Biochemist: The target is DhaM, the phosphoryl donor subunit of PEP-dependent dihydroxyacetone kinase 2 from Listeria innocua serovar 6a.

Target sequence: MISIVLVSHSQKITEGLQEMIVEMVGDTVHIISSGGTGDGRLGTNALMIADNIATCTNSEHIYIFCDIGSAILSAETALELLDTELLEKTTIIDAPLVEGAFTAAVQSLVNPSKEAILQELTNVH

Starting nanobody: EVQLLESGGGEVQPGGSLRLSCAASGFTFSDYLMSWYRQAPGKQREWVSTINDGGDTEYAESVKGRFTISRDNAKNTLYLQMSSLRAEDTAVYYCAAAKYFSRENKFERYWGQGTLVTVKP

Predicted complex (target, then binder):
Amino acid sequence: MISIVLVSHSQKITEGLQEMIVEMVGDTVHIISSGGTGDGRLGTNALMIADNIATCTNSEHIYIFCDIGSAILSAETALELLDTELLEKTTIIDAPLVEGAFTAAVQSLVNPSKEAILQELTNVH
Amino acid sequence: EVQLLESGGGEVQPGGSLRLSCAASGFTFSDYLMSWYRQAPGKQREWVSTINDGGDTEYAESVKGRFTISRDNAKNTLYLQMSSLRAEDTAVYYCAAAKYFSRENKFERYWGQGTLVTVKP
């Protein structure tokens, strides 16, 4: 099983994207909405992102997708807060949030290996 | 050789202000994510704030609105402006430099030796 963590300044964006992906792939991929501050405001929250990643203990790999540059900082900060085991299986993906997350989720149904997913993501740019 | 040398710590009254500096050498400063951490006596080291190579900032909730991180890439210096200081801010403050290697899923990280900040009760 893989996990996909969605990061945006908007909780509504990540919740909507999570909902659309789950409709397509079901519960075979763990999709986590990590947008917003956790209190309904626009922004990001690195501690919340790290806590969400920490729930992914059964995932073979964890893929983070971000919509804009300041969301990337929060994801990087979250990675800095992880223990080594989680850090080693977590990757921030340089791909558009919506198309990249869909691609990773759909590809995982065919072949969930990190190599296969990263290879398919090269087509999204 | 990488060096991170913190300065600016000291004693201050509650509600006071201090400015910490971290002089960096031995690496391309502008390429690194720079952070402040702190460690109070008997506690684990905790993250305070981070600034990336583009100047974007992030703060722990406990310091948001009171602390400001900044960097001067021309002087290879990281700053932490602390205001409205409280007793719980008493700690040794550490500068850290990190670069994320996504292929290896790791940070290459360097630490300073720390500077003590004491907020008098």

How does the nanobody sit?

Structural biologist: The structures and binding effects all come from computation, not measurement. Numbering runs sequentially along each chain, without an antibody scheme. The binder's CDR1, CDR2 and framework meet a target helix bearing Leu73, Ser74, Glu76, Thr77 and Glu80. CDR3 also reaches the target strand from Thr90 to Ile92.

Biochemist: Is complex formation favoured or disfavoured by arginine in place of the binder's Leu33, with isoleucine in place of Tyr100?

Structural biologist: Favoured, in the prediction. In CDR1, leucine merely rests against target Glu76, whereas arginine adds salt bridges to Glu76 and Glu80 and a hydrogen bond to Thr77. In CDR3, isoleucine trades tyrosine's backbone hydrogen bonds with target Thr90 and Ile92 for contact with Glu76. Positive charge plausibly suits this acidic helix, though either swap could contribute. Both carry forward.

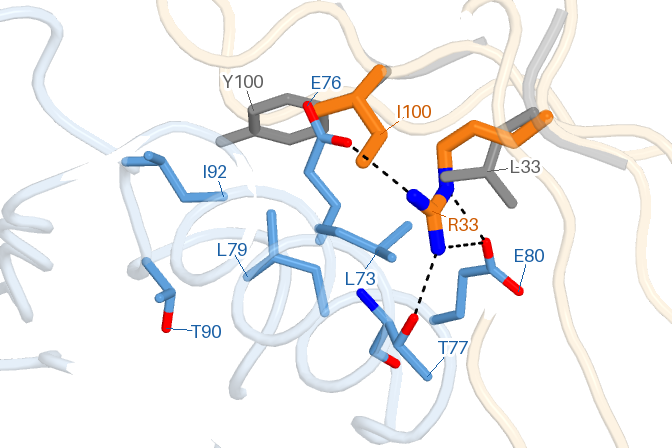
Arginine in place of Leu33 and isoleucine in place of Tyr100 near target Glu76, Glu80 and Ile92, with old side chains gray, new ones orange and target residues blue. The close-ups each come from a single predicted structure, whose polar contacts are dashed; a bond that most other predictions lack is treated as absent in the text.

Biochemist: Does alanine in place of Arg33 make this binder stickier?

Structural biologist: No, it is predicted to be far less sticky, with no reliable pose. Alanine is perhaps too short to reach target Glu76.

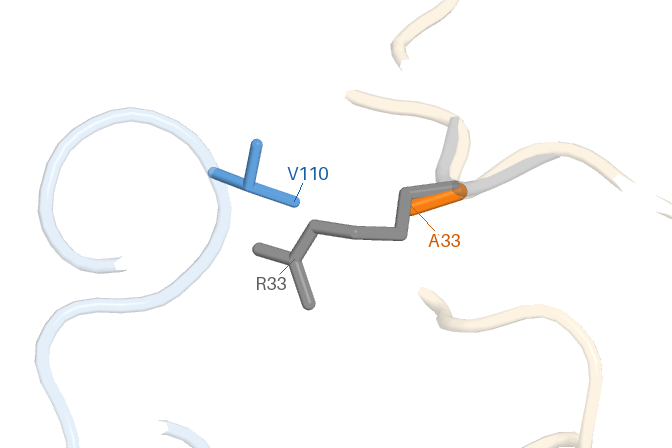
Alanine in place of Arg33, with target Val110 and the old binder overlaid on the new pose.

Biochemist: Consider leucine in place of Arg33 and serine in place of Asn105. Do they raise, lower or preserve binding?

Structural biologist: They lower predicted binding sharply. Arg33's salt bridges go, and so does the CDR3 asparagine that hydrogen-bonds to target Thr90, Thr91 and Lys114. Without a trustworthy pose, I cannot divide the blame.

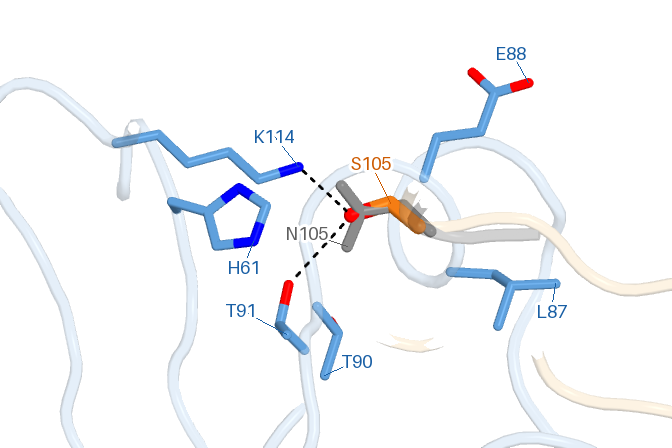
Serine in place of Asn105, with target Glu88, Thr90, Thr91 and Lys114.

Biochemist: Is the complex favoured by leucine in place of Asp56 and arginine in place of Lys106?

Structural biologist: Yes, as modelled, and this becomes the best design so far. In CDR2, aspartate grazes target Leu73, and leucine grazes Gly69 too. Neither residue at CDR3 position 106 holds a steady contact, so the contacts leave the gain unexplained.

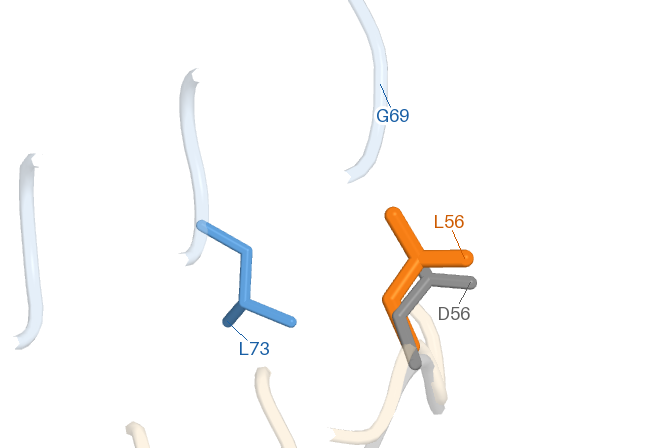
Leucine in place of Asp56, with target Gly69 and Leu73.

Biochemist: Is the binder stickier with threonine in place of Glu58 and leucine in place of Ser102?

Structural biologist: No, far less sticky by computation, and its placement is uncertain. Glu58 in CDR2 hydrogen-bonds to target Ser74 and Thr77, and Ser102 in CDR3 to the backbone of target Ile92. Threonine's shorter reach or leucine's lack of a hydroxyl could be responsible.

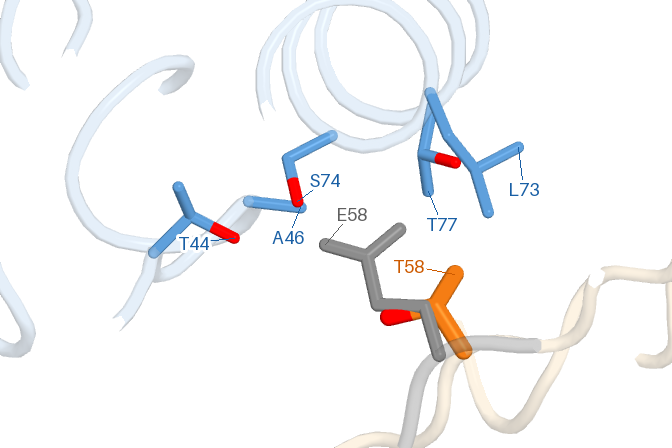
Threonine in place of Glu58, with target Leu73, Ser74 and Thr77.

Biochemist: Take serine in place of Asn105 with lysine in place of Glu108. What happens to binding?

Structural biologist: It is predicted to fall. Serine keeps the bonds to target Thr90 and Thr91 but misses Lys114, and binder Ser102 loses its backbone bond. CDR3 position 108 has no lasting contact either way, though its charge reversal may still matter.

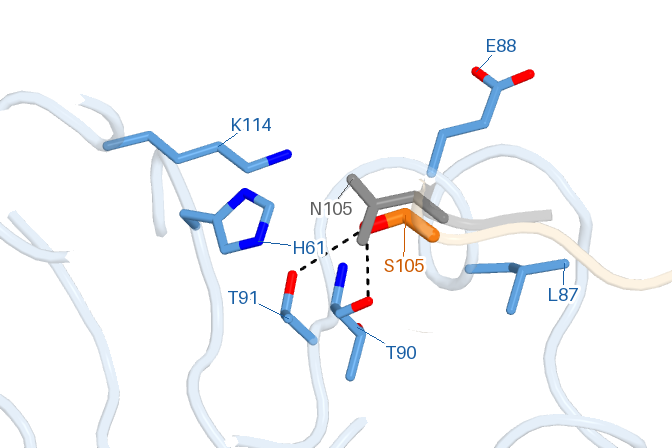
Serine in place of Asn105, beside target Thr90, Thr91 and Lys114.

Biochemist: Does methionine in place of Asn105 favour or disfavour the complex?

Structural biologist: It strongly disfavours the modelled complex, leaving no dependable pose. Methionine probably cannot replace the amide's hydrogen bonding at the target strand.

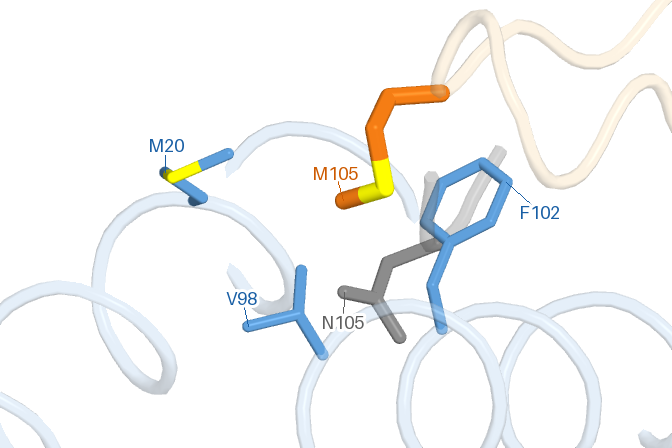
Methionine in place of Asn105, with target Met20, Val98 and Phe102 and the old binder overlaid on the new pose.

Biochemist: Does methionine in place of Phe107 make it stickier?

Structural biologist: Yes, stickier in the prediction, and the swap is kept. Both CDR3 side chains lie against target Glu80 and Leu87. A flexible chain may fit there better than a rigid ring, but the contacts show no difference.

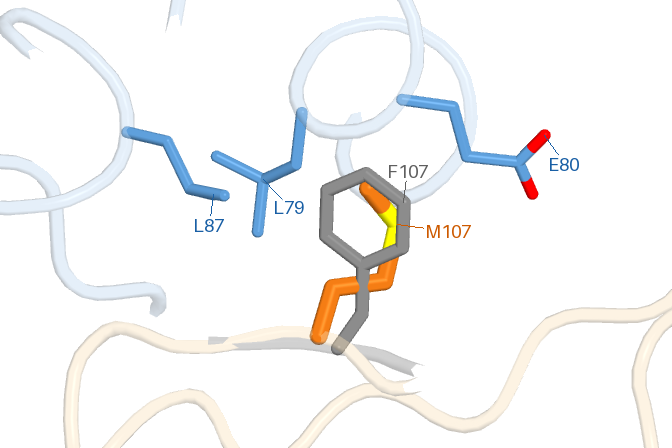
Methionine in place of Phe107, with target Leu79, Glu80 and Leu87.

Biochemist: Consider serine in place of Glu58. Does binding rise, fall or hold?

Structural biologist: Computed binding falls. Serine only brushes target Leu73 and Thr77, losing glutamate's hydrogen bonds, which suggests that reach matters. The salt bridge from binder Glu61 to target Arg41 also disappears.

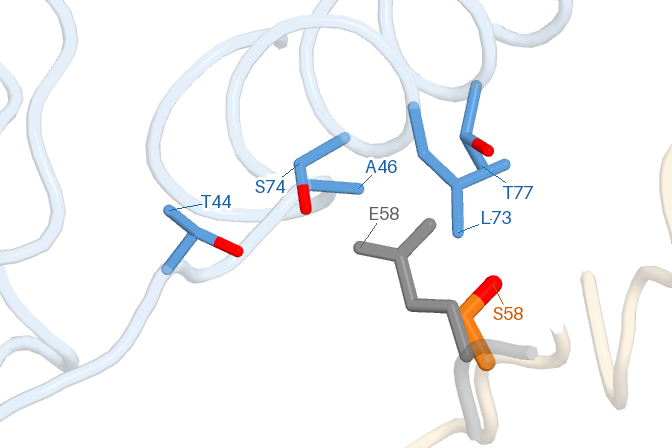
Serine in place of Glu58, with target Leu73, Ser74 and Thr77.

Biochemist: Is complex formation favoured or disfavoured by glutamate in place of Arg33?

Structural biologist: Heavily disfavoured, in the prediction. The binder adopts another pose, with Glu33 by target Gln107 and Val110, close to the like-charged Glu120. Repulsion from target Glu76 and Glu80 probably drives it off the original site.

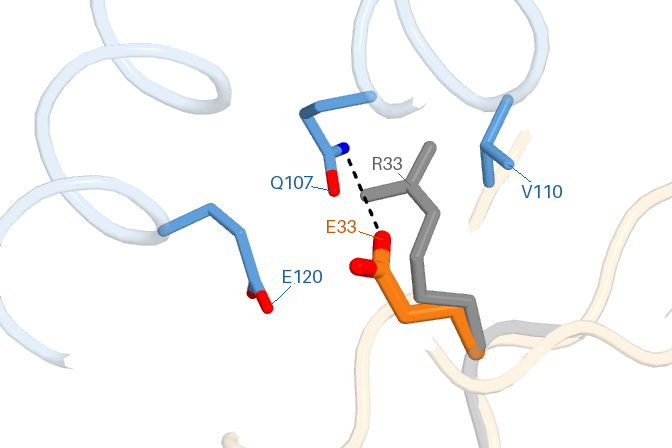
Glutamate in place of Arg33, with target Gln107, Val110 and Glu120 and the old binder overlaid on the new pose.

Biochemist: Is a mutant with methionine in place of Arg103 and leucine in place of Asn105 stickier?

Structural biologist: No, it is expected to be less sticky. CDR3 position 103 loses a backbone hydrogen bond with target Lys114 and just skims Thr91 and Leu118. Leu105 sits against target His61 and Glu88 without hydrogen bonds. Greasy contact seems a poor substitute here.

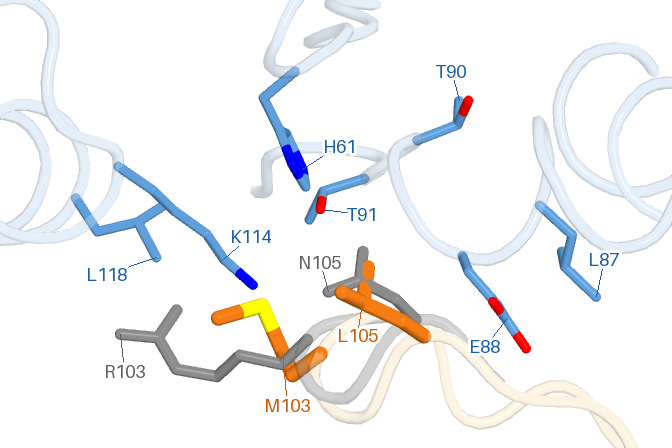
Methionine in place of Arg103 and leucine in place of Asn105, with target His61, Glu88, Thr91 and Lys114.

Biochemist: Does arginine in place of Ala98 raise, lower or preserve binding?

Structural biologist: It greatly lowers modelled binding, and no clear pose emerges. This CDR3 alanine nestles against target Glu80, probably leaving too little room for arginine despite its complementary charge.

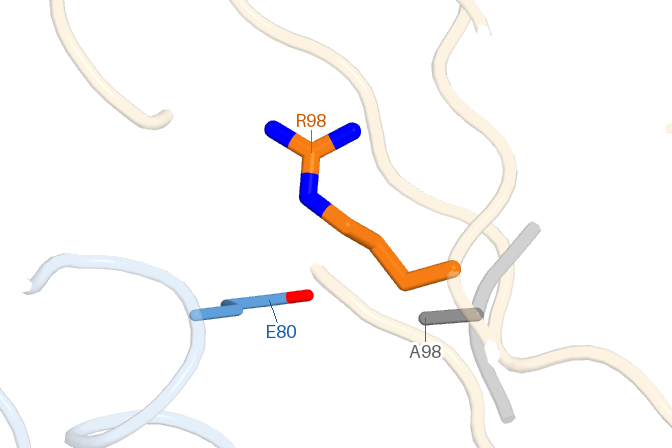
Arginine in place of Ala98, with target Glu80.

Biochemist: Do tryptophan in place of Glu58 and tyrosine in place of Ser102 favour the complex?

Structural biologist: No, it is predicted to be strongly disfavoured, with no settled arrangement. Bulky rings may disrupt the hydrogen bonds to target Ser74, Thr77 and Ile92, but the two effects cannot be separated.

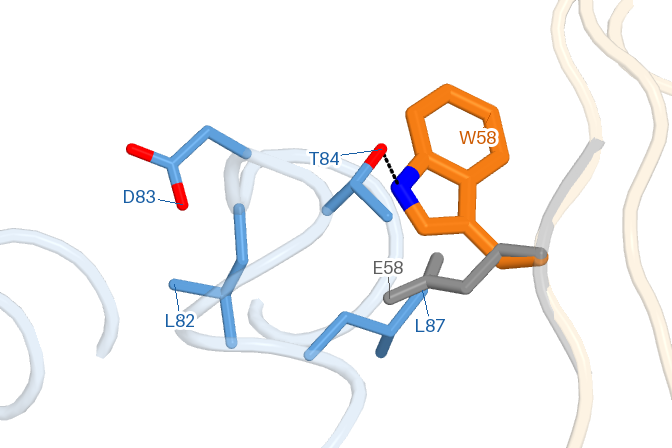
Tryptophan in place of Glu58, with target Leu82, Asp83 and Leu87 and the old binder overlaid on the new pose.

Biochemist: Is it stickier with leucine in place of Arg33 and aspartate in place of Leu56?

Structural biologist: No, about equally sticky as computed. Leu33 still touches target Glu76, and Asp56 grazes target Leu73. Arginine's salt bridges vanish, but binder Ser35 and Thr50 gain hydrogen bonds to target Glu80, perhaps compensating. Neither swap is kept.

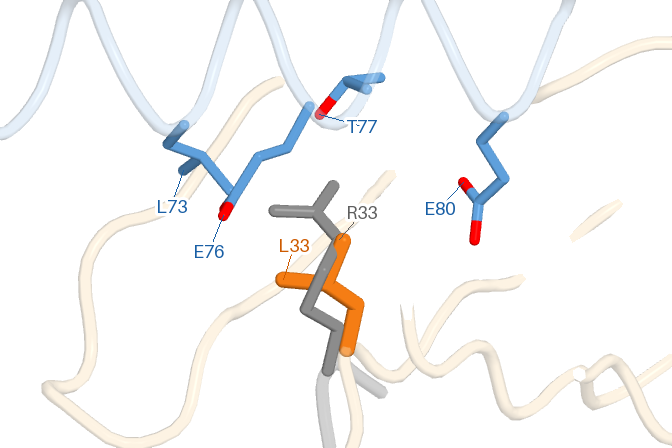
Leucine in place of Arg33, with target Glu76, Thr77 and Glu80.

Biochemist: Consider serine in place of both Glu58 and Asn105. How does binding respond?

Structural biologist: Predicted binding drops steeply. Ser58 lacks the bonds to target Ser74 and Thr77, and Ser105 the bond to target Lys114. This mutant fares worse than Ser58 alone, suggesting that Asn105 matters independently.

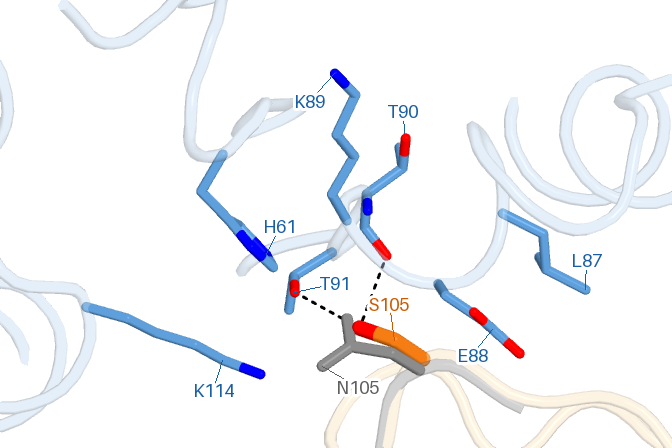
Serine in place of Asn105, with target Glu88, Lys89, Thr91 and Lys114.

Biochemist: Is the complex favoured or disfavoured by aspartate in place of Arg33 and glycine in place of Arg109?

Structural biologist: Greatly disfavoured by computation, without a credible pose. Aspartate would face the acidic helix, while glycine removes a CDR3 side chain that lies on target Glu80 and bonds to its backbone. Either could hurt.

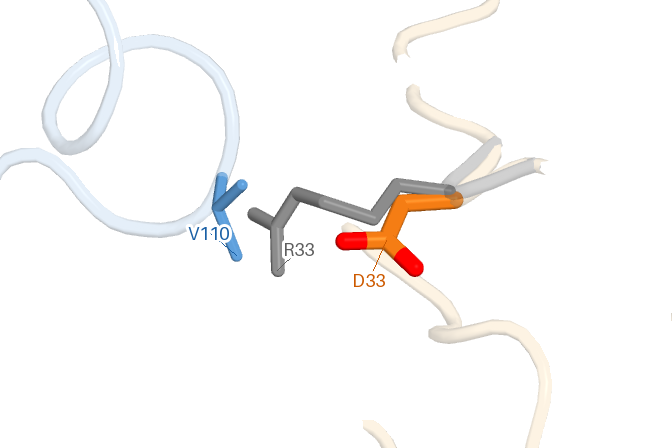
Aspartate in place of Arg33, with target Val110 and the old binder overlaid on the new pose.

Biochemist: Does asparagine in place of Arg33 make the binder stickier?

Structural biologist: No, about equally sticky in the prediction, so arginine stays. Asparagine hydrogen-bonds to target Glu76, while binder Leu56 settles against target Gly69 and Ser70. The salt bridges appear dispensable.

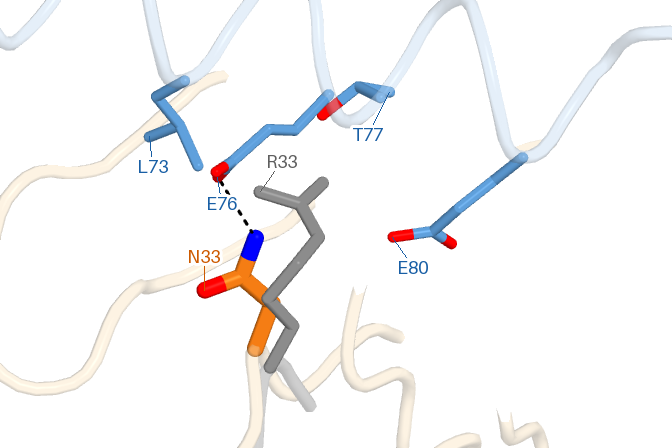
Asparagine in place of Arg33, with target Glu76, Thr77 and Glu80.

Biochemist: Take phenylalanine in place of Asn52 and arginine in place of Asn105. Is binding raised, lowered or preserved?

Structural biologist: Much lowered, as modelled, with no convincing pose. Asn52 in CDR2 rests on target Leu73, and Asn105 bonds to the target strand. Either larger replacement might crowd its site.

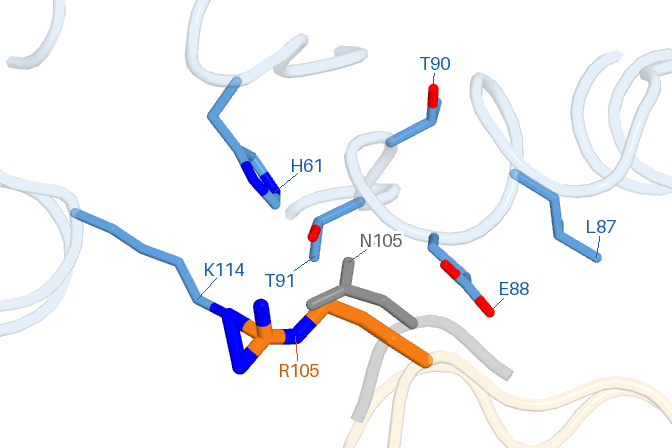
Arginine in place of Asn105, with target Glu88, Thr91 and Lys114.

Biochemist: Which design is best overall?

Structural biologist: The one carrying Arg33, Leu56, Ile100, Arg106 and Met107. It is predicted to bind far better than the start, with a confidently modelled interface.

Its sequence: EVQLLESGGGEVQPGGSLRLSCAASGFTFSDYRMSWYRQAPGKQREWVSTINDGGLTEYAESVKGRFTISRDNAKNTLYLQMSSLRAEDTAVYYCAAAKIFSRENRMERYWGQGTLVTVKP

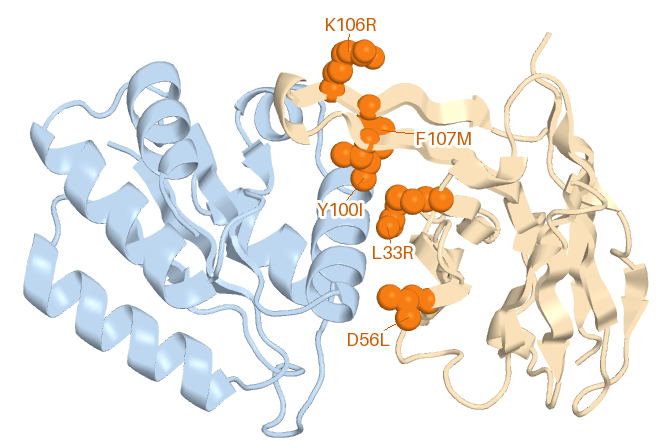
The final complex, target pale blue and binder pale orange, with side chains that differ from the start as orange spheres.

Biochemist: So what does this target want from a binder?

Structural biologist: Along the target helix, the predictions favour a residue at binder position 33 that reaches target Glu76: arginine, asparagine or, in some backgrounds, leucine. They also favour the binder's long, polar Glu58, small Ala98 and flexible Met107, with Tyr37, Trp47 and Arg109 supplying further contacts. At the target strand, they favour CDR3 hydrogen bonding, most clearly from Asn105. The binder's Leu56, Ile100 and Arg106 arrive in paired swaps, so their individual worth is uncertain. The predictions argue against alanine or an acid at 33, bulk at 98, shortening Glu58, and trading Asn105's hydrogen bonds for hydrophobic contact.